Study questions on a nanobody and a DNA-binding protein

The surface covered here is a mostly helical patch where greasy side chains, chiefly leucines, sit among lysines and glutamates. It belongs to a double-stranded DNA-binding protein from Nitrososphaerota, and the binder laid across it is a nanobody, which reaches it with three variable loops. Everything below is computed, structures and outcomes alike: a model's estimate of the interface decides each verdict, not a laboratory assay. Whether any of these designs really binds is unknown.

Target sequence: MTEEDKELEILKAKRLREMQKNINEQQKQEDLKAQKLSSPDVPSPREILIKQLGYRGLEVLQNAETQFSNETQLVVIKLAELIQSGEVTETIDGGKLLTLIN
Starting nanobody: QVQLQESGGGLVQAGGSLRLSCAASGNTSGALRTGWYRQAPGKEREFVASINSNGNTEYADSVKGRFTISRDNAKNTVYLQMNSLKPEDTAVYYCAVRMLTVRAGLGLEYYWGQGTQVTVSS

A model of the two together, with the target as the first chain:
């Protein structure tokens, strides 16, 4: 491996990190703006779901958000809709939540 | 209830291409992920590809780089573009949707189409 190959890999890694940093900062600003424009009296889907969680529900949710973030976000949104419509009135413990995300 | 209808199957020579369609009708509001599965005679049904409502995709190793799953939300249709087809791809292809439902309590249900035949000749 030549010294030029090492320098090229370092530059590529630096460029990738800079691009990711810019994307993350733009997303943070858009999230903050959306949160400020959201009515403080209207709970988010996550807040709606958390109120319906039972034994170990929050623990499972937090782990799932880390391990299966994309799929978990979909389930959170859909569950919140069902809770708000009155179709789900039962408490959702951690075991049940885990089966819905898997 | 949701109903799935596959189309686009047929006979094609090895190296050729087909595009399968899975059109969903009825209530799709609980849909989390739609996928394609296939079953050759005498074999177990196997996963091919899937796409969730956010556009995240998964592929079986045997089809990566040759097959592409996509969806058109306006038409409630999921597509499987199959390129570089091989005789080993010959099977009945099934569309399935994984749904959050409350029919028998809160849970997950899978709804399946009737399947479409794909035959790849050498």
């Amino acid at each position: 491996m030549t010294e030029e190959d090492k320098e090229l890999e370092i530059l590529k890694a630096k460029r990738l990190r800079e691009m990711q940093k810019n994307i993350n900062e733009q997303q943070k600003q858009e999230d903050l703006k959306a949160q400020k424009l959201s009515s403080p009296d209207v709970p988010s889907p996550r807040e709606i779901l958390i109120k319906q969680l039972g034994y170990r529900g929050l623990e499972v949710l937090q782990n799932a958000e880390t391990q299966f973030s994309n799929e978990t976000q979909l389930v959170v949104i859909k569950l919140a809709e069902l809770i708000q419509s009155g179709e789900v009135t039962e408490t959702i413990d951690g075991g049940k939540l885990l089966t819905l995300i898997n | 209830q949701v109903q799935l209808q596959e189309s686009g199957g047929g006979l094609v020579q090895a190296g050729g291409s087909l595009r399968l369609s899975c059109a969903a009708s009825g209530n799709t509001s609980g849909a989390l992920r739609t996928g394609w599965y296939r079953q050759a005679p005498g074999k177990e049904r196997e996963f091919v590809a899937s796409i969730n409502s956010n556009g995240n995709t998964e592929y079986a190793d045997s089809v990566k780089g040759r097959f592409t799953i996509s969806r058109d939300n306006a038409k409630n249709t999921v597509y499987l573009q199959m390129n570089s087809l091989k005789p080993e791809d010959t099977a009945v292809y099934y569309c399935a949707v994984r749904m959050l439902t409350v029919r028998a309590g809160l849970g997950l249900e899978y709804y399946w189409g009737q399947g479409t035949q794909v035959t790849v000749s050498s």

Residues are numbered sequentially along each chain. In the starting model, the binder's first loop places Leu32 on the target's Leu74, Val75 and Lys78, while Arg33 pairs with the target's Glu71. The second loop adds Asn52, Ser53 and Asn54 around the target's Leu74. The third loop brings Leu100, Leu106 and Leu108 to the target's Leu100 and its neighbors. Each variant is made from the running best, which at first is this design.

What follows from phenylalanine in place of Leu32, in the first loop, together with threonine in place of Asn56, in the second? The variant is predicted to bind worse, so the starting design remains the running best. Leu32 covers the target's Leu74, Val75 and Lys78; Phe32 keeps only Val75. Asn56 has just a glancing contact with the target's Asn70, and Thr56 has none that lasts. The binder also shifts, so the bulkier ring may fit this spot less well, though the two swaps are not separated.

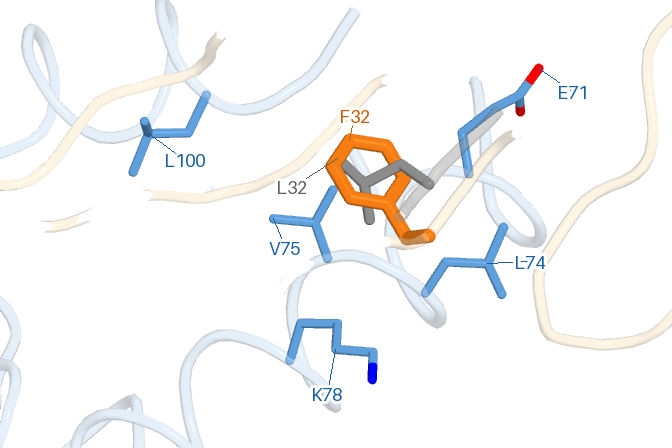
Phenylalanine (orange) in place of the binder's Leu32 (gray), with the target's Glu71, Leu74, Val75, Lys78 and Leu100 in blue. In every panel, a dashed line is a polar contact in that particular model; only those that persist from model to model count as bonds in the text.

Can the third loop take tyrosine in place of Leu100 and arginine in place of Val102? The prediction is far worse binding, and the running best stands. Leu100 lies against the target's Lys78, Leu79 and Leu100, and Val102 against the target's Glu87. The model finds no reliable placement for the variant, so there are no new contacts to read. A polar, larger side chain at position 100 may suit the greasy site poorly, but either swap could be at fault.

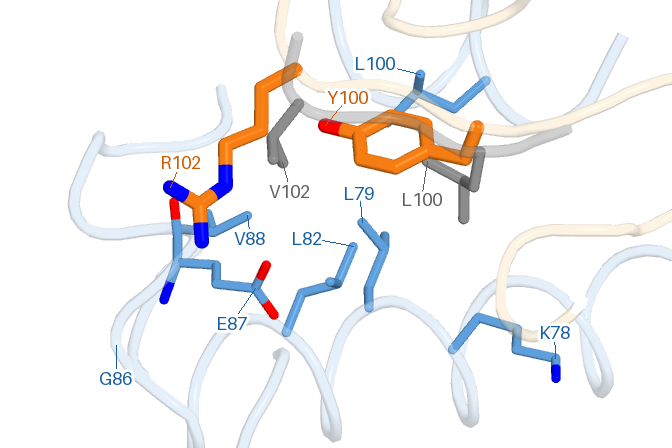
Tyrosine in place of Leu100 and arginine in place of Val102, laid onto the earlier pose, with the target's Lys78, Leu79, Leu82, Gly86, Glu87, Val88 and Leu100.

How does the second loop fare with glutamate in place of Asn52 and isoleucine in place of Asn56? Much worse, by prediction, and nothing is carried forward. Asn52 hydrogen-bonds to the target's Asn70 and Glu71 and rests on its Leu74, whereas Asn56 hardly meets the target. No trustworthy pose emerges. One likely reason is that Glu52 sets a negative charge near the target's own negative Glu71.

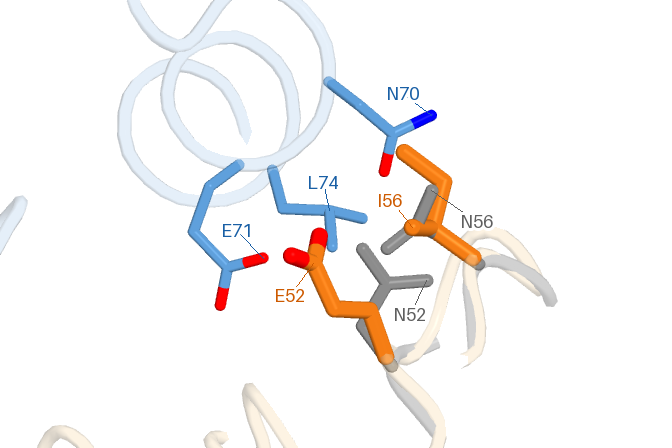
Glutamate in place of Asn52 and isoleucine in place of Asn56, laid onto the earlier pose, with the target's Asn70, Glu71 and Leu74.

What if threonine stands in place of Leu100 and lysine in place of Leu106? This variant is expected to bind far worse, leaving the running best unchanged. Leu106 nestles among the target's Leu79, Val88, Ile92 and Leu100, and its backbone hydrogen-bonds to the target's Lys96. The modelled complex is no longer dependable. Both swaps put polar groups where leucines met greasy surface, which probably costs binding, in shares that cannot be told apart.

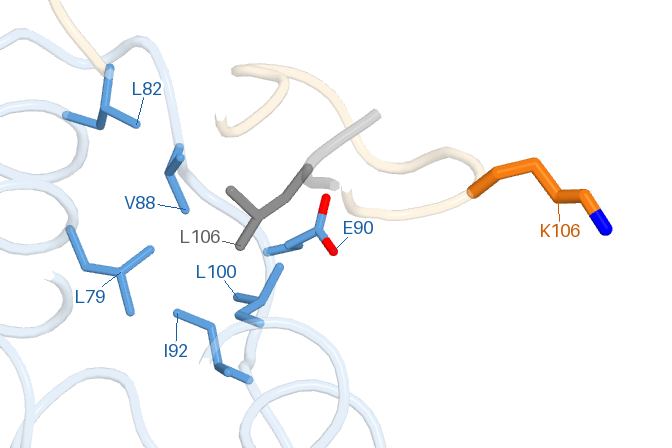
Lysine in place of Leu106, laid onto the earlier pose, with the target's Leu79, Leu82, Val88, Glu90, Ile92 and Leu100.

Does a smaller valine in place of Leu32 work alongside a larger tryptophan in place of Leu108? The pair is predicted to bind worse, and the running best holds. Val32 touches only the target's Lys78, giving up Leu74 and Val75. Trp108 keeps the target's Leu100, adds Val75 and hydrogen-bonds to the backbone of Leu100. Yet Arg33 loses its salt bridge to the target's Glu71, and Asn52 its hydrogen bond to Asn70. The gains seem not to repay the losses.

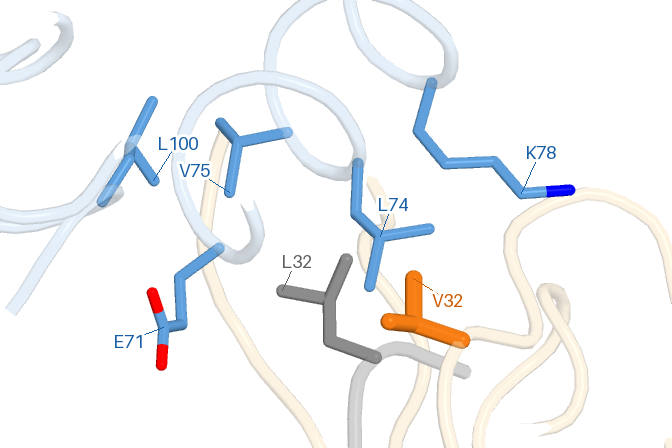
Valine in place of Leu32, with the target's Glu71, Leu74, Val75, Lys78 and Leu100.

Phenylalanine comes back in place of Leu32, now with lysine in place of Asn56: what changes? Predicted binding falls a long way, and the running best is kept. The contacts of Leu32 with the target's Leu74, Val75 and Lys78 have no reliable replacement in the model. With the same Phe32, Thr56 was only plainly worse, so Lys56 appears to be the poorer partner. The contacts do not show why.

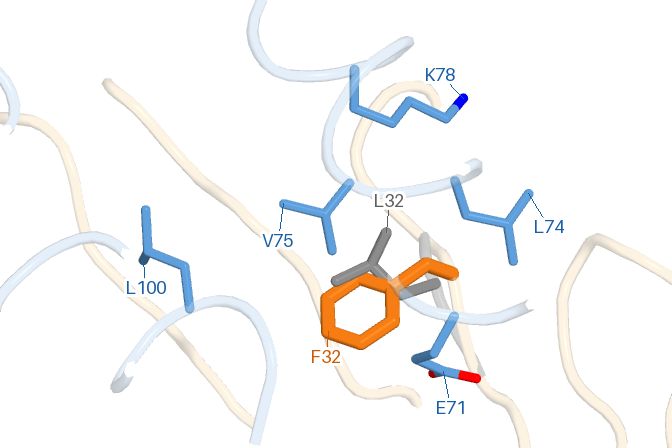
Phenylalanine in place of Leu32, laid onto the earlier pose, with the target's Glu71, Leu74, Val75, Lys78 and Leu100.

What do two serines do, one in place of Asn56 and one in place of Leu108? They give a variant predicted to bind worse, so it is set aside. Leu108 rests on the target's Leu100, which Ser108 only grazes; a small polar side chain offers little greasy surface. Ser56 just brushes the target's Glu71. Arg33 also loses its salt bridge to that glutamate, while Arg98 gains a hydrogen bond to the backbone of the target's Thr99.

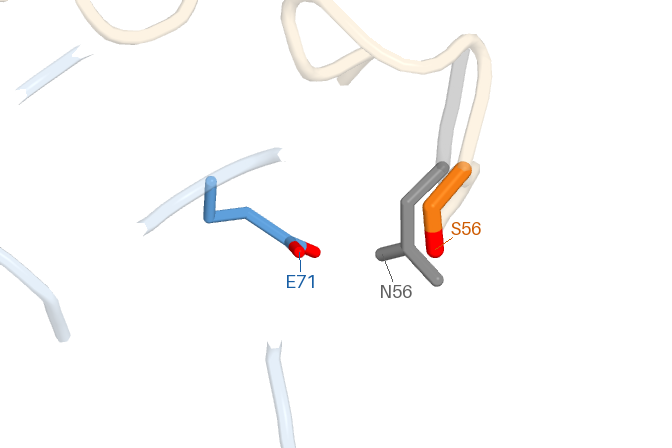
Serine in place of Asn56, with the old binder laid onto the new pose and the target's Glu71 drawn.

Would tyrosine in place of Leu106 be tolerated, with threonine in place of Asn56? Far worse binding is the prediction, and the running best does not move. Leu106 fills a greasy site formed by the target's Leu79, Val88, Ile92 and Leu100, and no dependable pose shows Tyr106 doing the same. Its size and polar hydroxyl may both be unwelcome. Asn56 made so little contact that Tyr106 is the likelier problem, though this is not isolated.

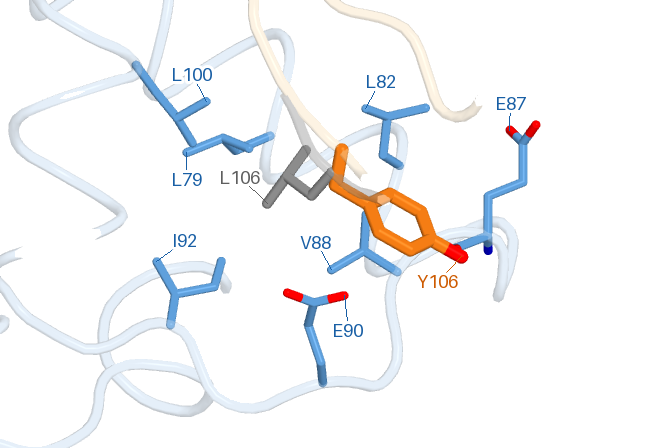
Tyrosine in place of Leu106, laid onto the earlier pose, with the target's Leu79, Leu82, Glu87, Val88, Glu90, Ile92 and Leu100.

What becomes of the design with aspartate in place of Asn52 and proline in place of Arg98? It is modelled as a far weaker binder, and the running best survives. Asn52 hydrogen-bonds to the target's Asn70 and Glu71; Arg98 does so to the backbone of the target's Asn102. Neither contact can be traced in the uncertain new model. Asp52, like glutamate there before, would bring negative charge near Glu71, and proline cannot replace arginine's hydrogen bond.

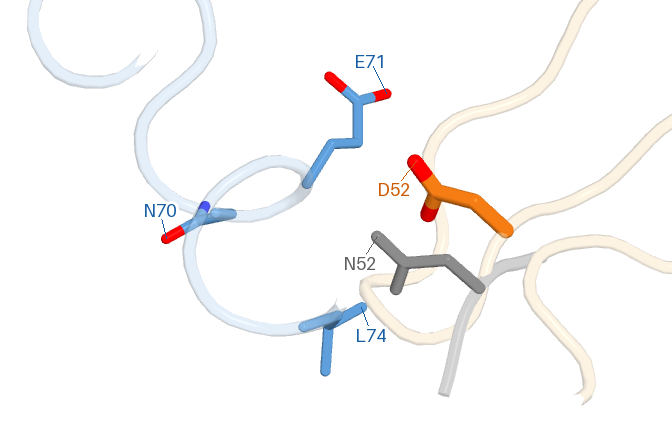
Aspartate in place of Asn52, with the target's Asn70, Glu71 and Leu74.

Try phenylalanine in place of Ser53, in the second loop, and lysine in place of Arg98, in the third. Is that a gain or a loss? A gain: the variant is predicted to bind better and becomes the running best, both swaps included. Ser53 meets only the target's Leu74, while Phe53 spreads over Leu74, Ile77 and Lys78. Lys98 gives up the hydrogen bond to the backbone of Asn102 for a salt bridge with the target's Glu71. The larger greasy contact probably helps, but the credit is shared.

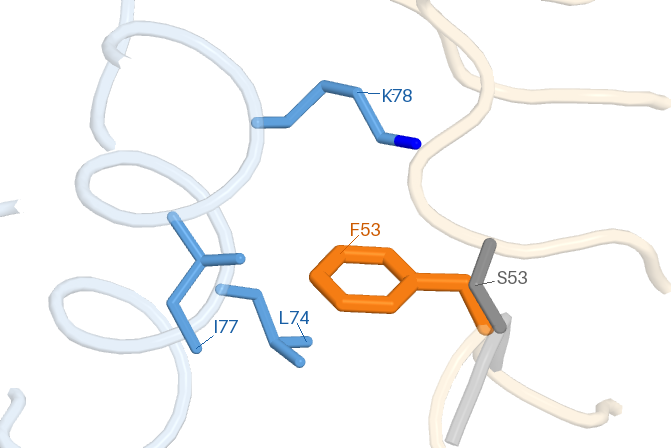
Phenylalanine in place of Ser53, with the old binder laid onto the new pose and the target's Leu74, Ile77 and Lys78.

Is isoleucine in place of Phe53 as good, when proline also replaces Asn27? No, the prediction is worse binding, and Phe53 stays in the running best. Ile53 holds the target's Leu74 but loses Ile77 and Lys78, in keeping with its smaller size. Asn27 had only a faint contact with the target's Glu87, and Pro27 has none that is steady.

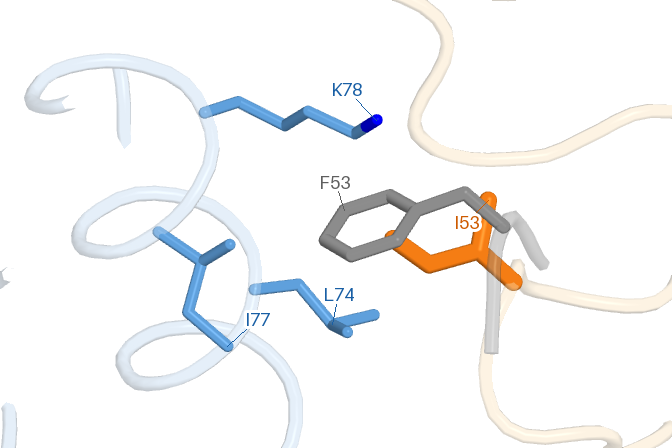
Isoleucine in place of Phe53, with the target's Leu74, Ile77 and Lys78.

How do aspartate in place of Ser29 and phenylalanine in place of Leu106 score together? Far worse, by prediction, so neither is kept. Ser29 hydrogen-bonds to the target's Glu87 and, through its backbone, to Lys78. Leu106 retains its greasy site, and its backbone now bonds to the target's Glu90 as well as Lys96. The new pose is unreliable. Asp29 may repel the negative Glu87, but the effect of Phe106 is mixed in.

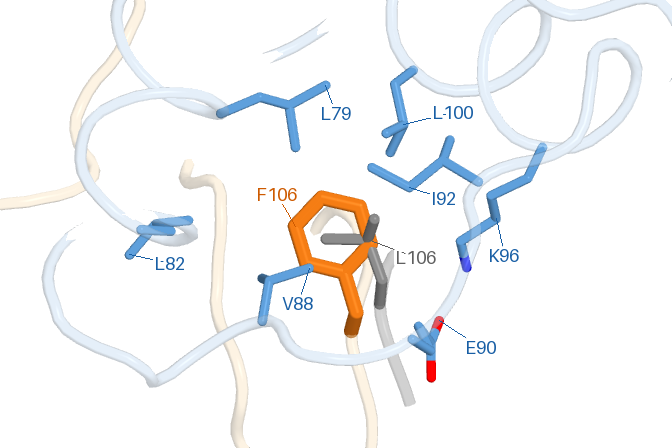
Phenylalanine in place of Leu106, with the target's Leu79, Leu82, Val88, Glu90, Ile92, Lys96 and Leu100.

What if two leucines of the third loop are trimmed, with valine in place of Leu106 and glycine in place of Leu108? Predicted binding drops sharply, and the running best remains. Leu106 meets the target's Leu79, Val88, Ile92 and Leu100, and Leu108 also lies on that Leu100. The model cannot place the trimmed loop with confidence. Lost greasy surface is a fair explanation, shared between the two.

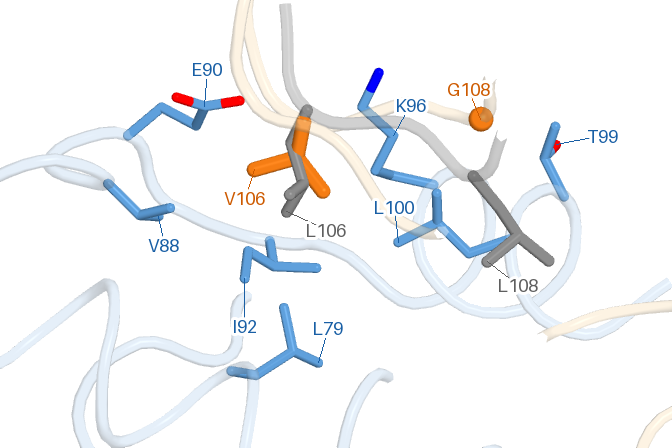
Valine in place of Leu106 and glycine in place of Leu108, with the target's Leu79, Val88, Glu90, Ile92, Lys96, Thr99 and Leu100.

Can tryptophan stand in place of Phe53 while isoleucine stands in place of Leu106? The computed answer is a far weaker binder, and the running best keeps both older residues. Phe53 covers the target's Leu74, Ile77 and Lys78, and Leu106 its usual greasy site. With no settled pose, the cause stays open. Isoleucine is as greasy as leucine, so if Ile106 is to blame, shape may matter there too.

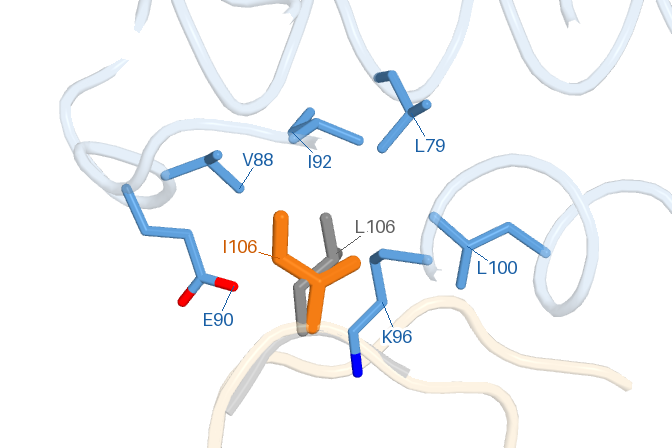
Isoleucine in place of Leu106, with the target's Leu79, Val88, Glu90, Ile92, Lys96 and Leu100.

Phenylalanine is again in place of Leu106, with asparagine in place of Gly30. Does the new partner rescue it? It does not; binding is predicted to be far worse, and the running best stands. Gly30 only skims the target's Lys78, whereas Leu106 is deeply involved with Leu79, Val88, Ile92 and Leu100. Phenylalanine's extra size may be the difficulty, although the model offers no firm pose to confirm it.

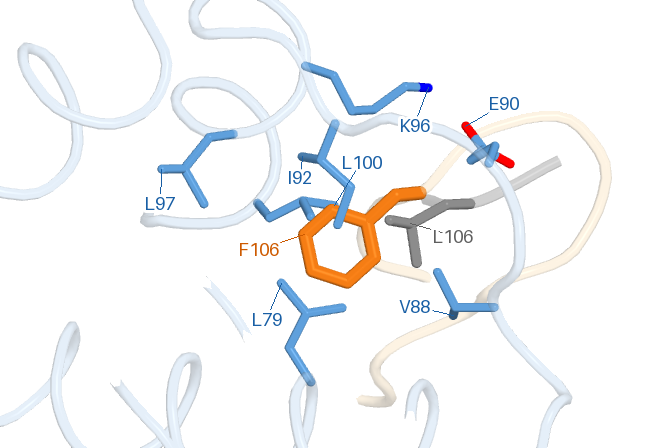
Phenylalanine in place of Leu106, laid onto the earlier pose, with the target's Leu79, Val88, Glu90, Ile92, Lys96, Leu97 and Leu100.

And with lysine in place of Arg33 beside that same phenylalanine in place of Leu106? Once more the variant is predicted to bind far worse and is dropped. This time there are contacts to read. Phe106 reaches the target's Val88, Glu90, Ile92, Lys96 and Leu100 but loses Leu79, and its backbone bonds to Thr99 instead of Glu90 and Lys96. Lys33 only grazes Glu71, which Arg33 held by a salt bridge. Touching many residues evidently does not make up for these changes.

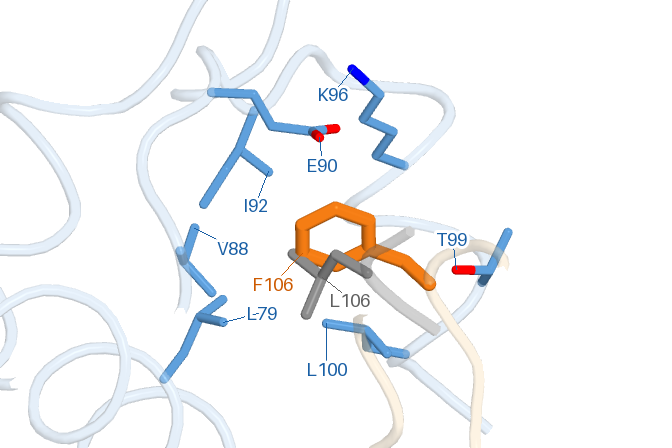
Phenylalanine in place of Leu106, with the target's Leu79, Val88, Glu90, Ile92, Lys96, Thr99 and Leu100.

What is the effect of phenylalanine in place of Ala31 and alanine in place of Met99? The variant is predicted to bind better, and both swaps enter the running best. The contacts do not explain it: residue 31 barely reaches the target's Lys78 before and after, and residue 99 has no steady contact either way.

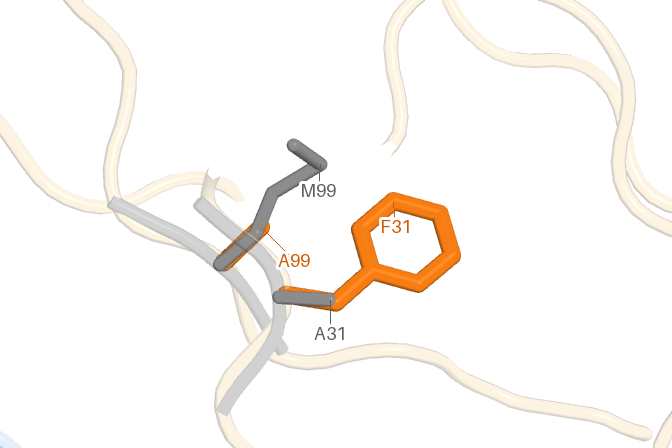
Phenylalanine in place of Ala31 and alanine in place of Met99, with no target residue close enough to be drawn.

Could charge serve the third loop, with aspartate in place of Leu106 and arginine in place of Leu108? The model expects far worse binding, and the running best is untouched. Both leucines lie on the target's Leu100, and Leu106 also meets Leu79, Val88 and Ile92. No believable pose replaces these contacts. Charged groups are a poor match for such greasy neighbors, which probably accounts for much of the loss.

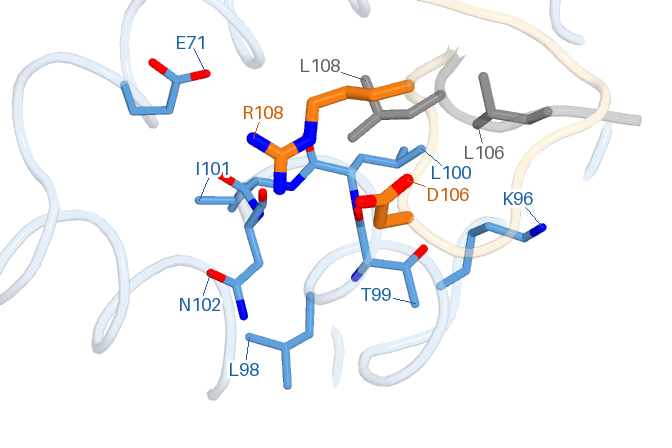
Aspartate in place of Leu106 and arginine in place of Leu108, laid onto the earlier pose, with the target's Glu71, Lys96, Leu98, Thr99, Leu100, Ile101 and Asn102.

Finally, what comes of leucine in place of Asn54 and glutamate in place of Tyr110? Better binding is predicted, and the variant becomes the running best. Asn54 had slipped to a faint touch on the target's Leu74; Leu54 lies firmly on Leu74 and Ile77. Glu110 loses Tyr110's slight contact with the target's Asn102. The added greasy contact is the likely benefit, though the swaps came together.

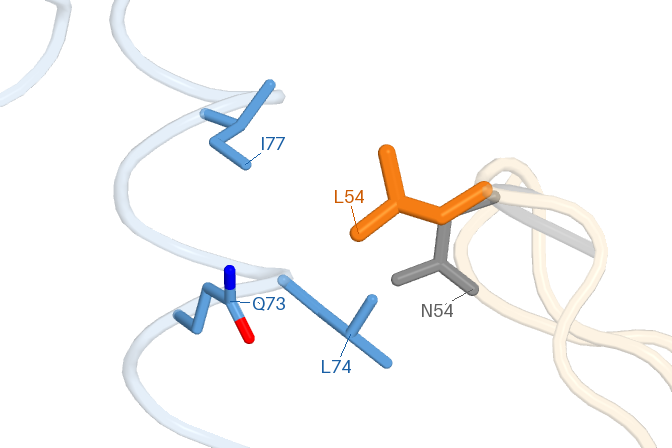
Leucine in place of Asn54, with the target's Gln73, Leu74 and Ile77.

This last variant is the overall best, predicted to bind far better than the starting design. It carries Phe31, Phe53, Leu54, Lys98, Ala99 and Glu110.

Final nanobody: QVQLQESGGGLVQAGGSLRLSCAASGNTSGFLRTGWYRQAPGKEREFVASINFLGNTEYADSVKGRFTISRDNAKNTVYLQMNSLKPEDTAVYYCAVKALTVRAGLGLEEYWGQGTQVTVSS

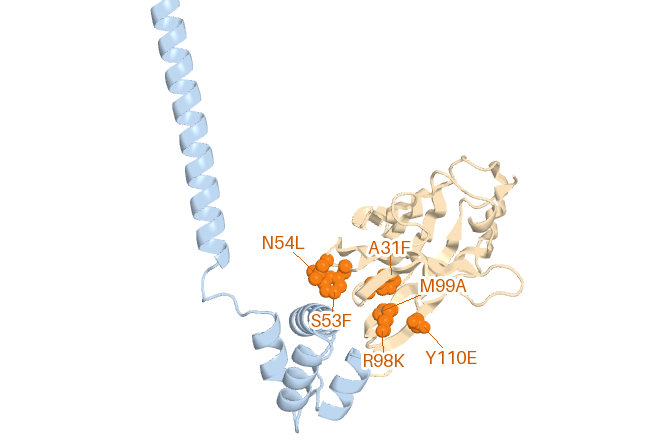
The whole final complex, with the target pale blue, the binder pale orange and the side chains that differ from the start as orange spheres.

What, then, does this target want from a binder? The predictions favor greasy side chains facing its leucine-rich helices. Leucine at binder position 106 is the firmest lesson: charged, aromatic, smaller and differently branched replacements all fared far worse, though always beside another swap. Leucine also looks best at 32, 100 and 108, with the same caution. At 53, phenylalanine is favored over serine, isoleucine and tryptophan, and at 54 leucine is favored over asparagine. Position 52 should stay asparagine, since both acidic replacements did badly near the target's Glu71. Acid at 29, near Glu87, is also best avoided. Arginine at 33 is worth keeping, but salt bridges to Glu71 are no sure guide, as none stands out in the final interface. The benefit seen with the swaps at 31 and 99 remains unexplained.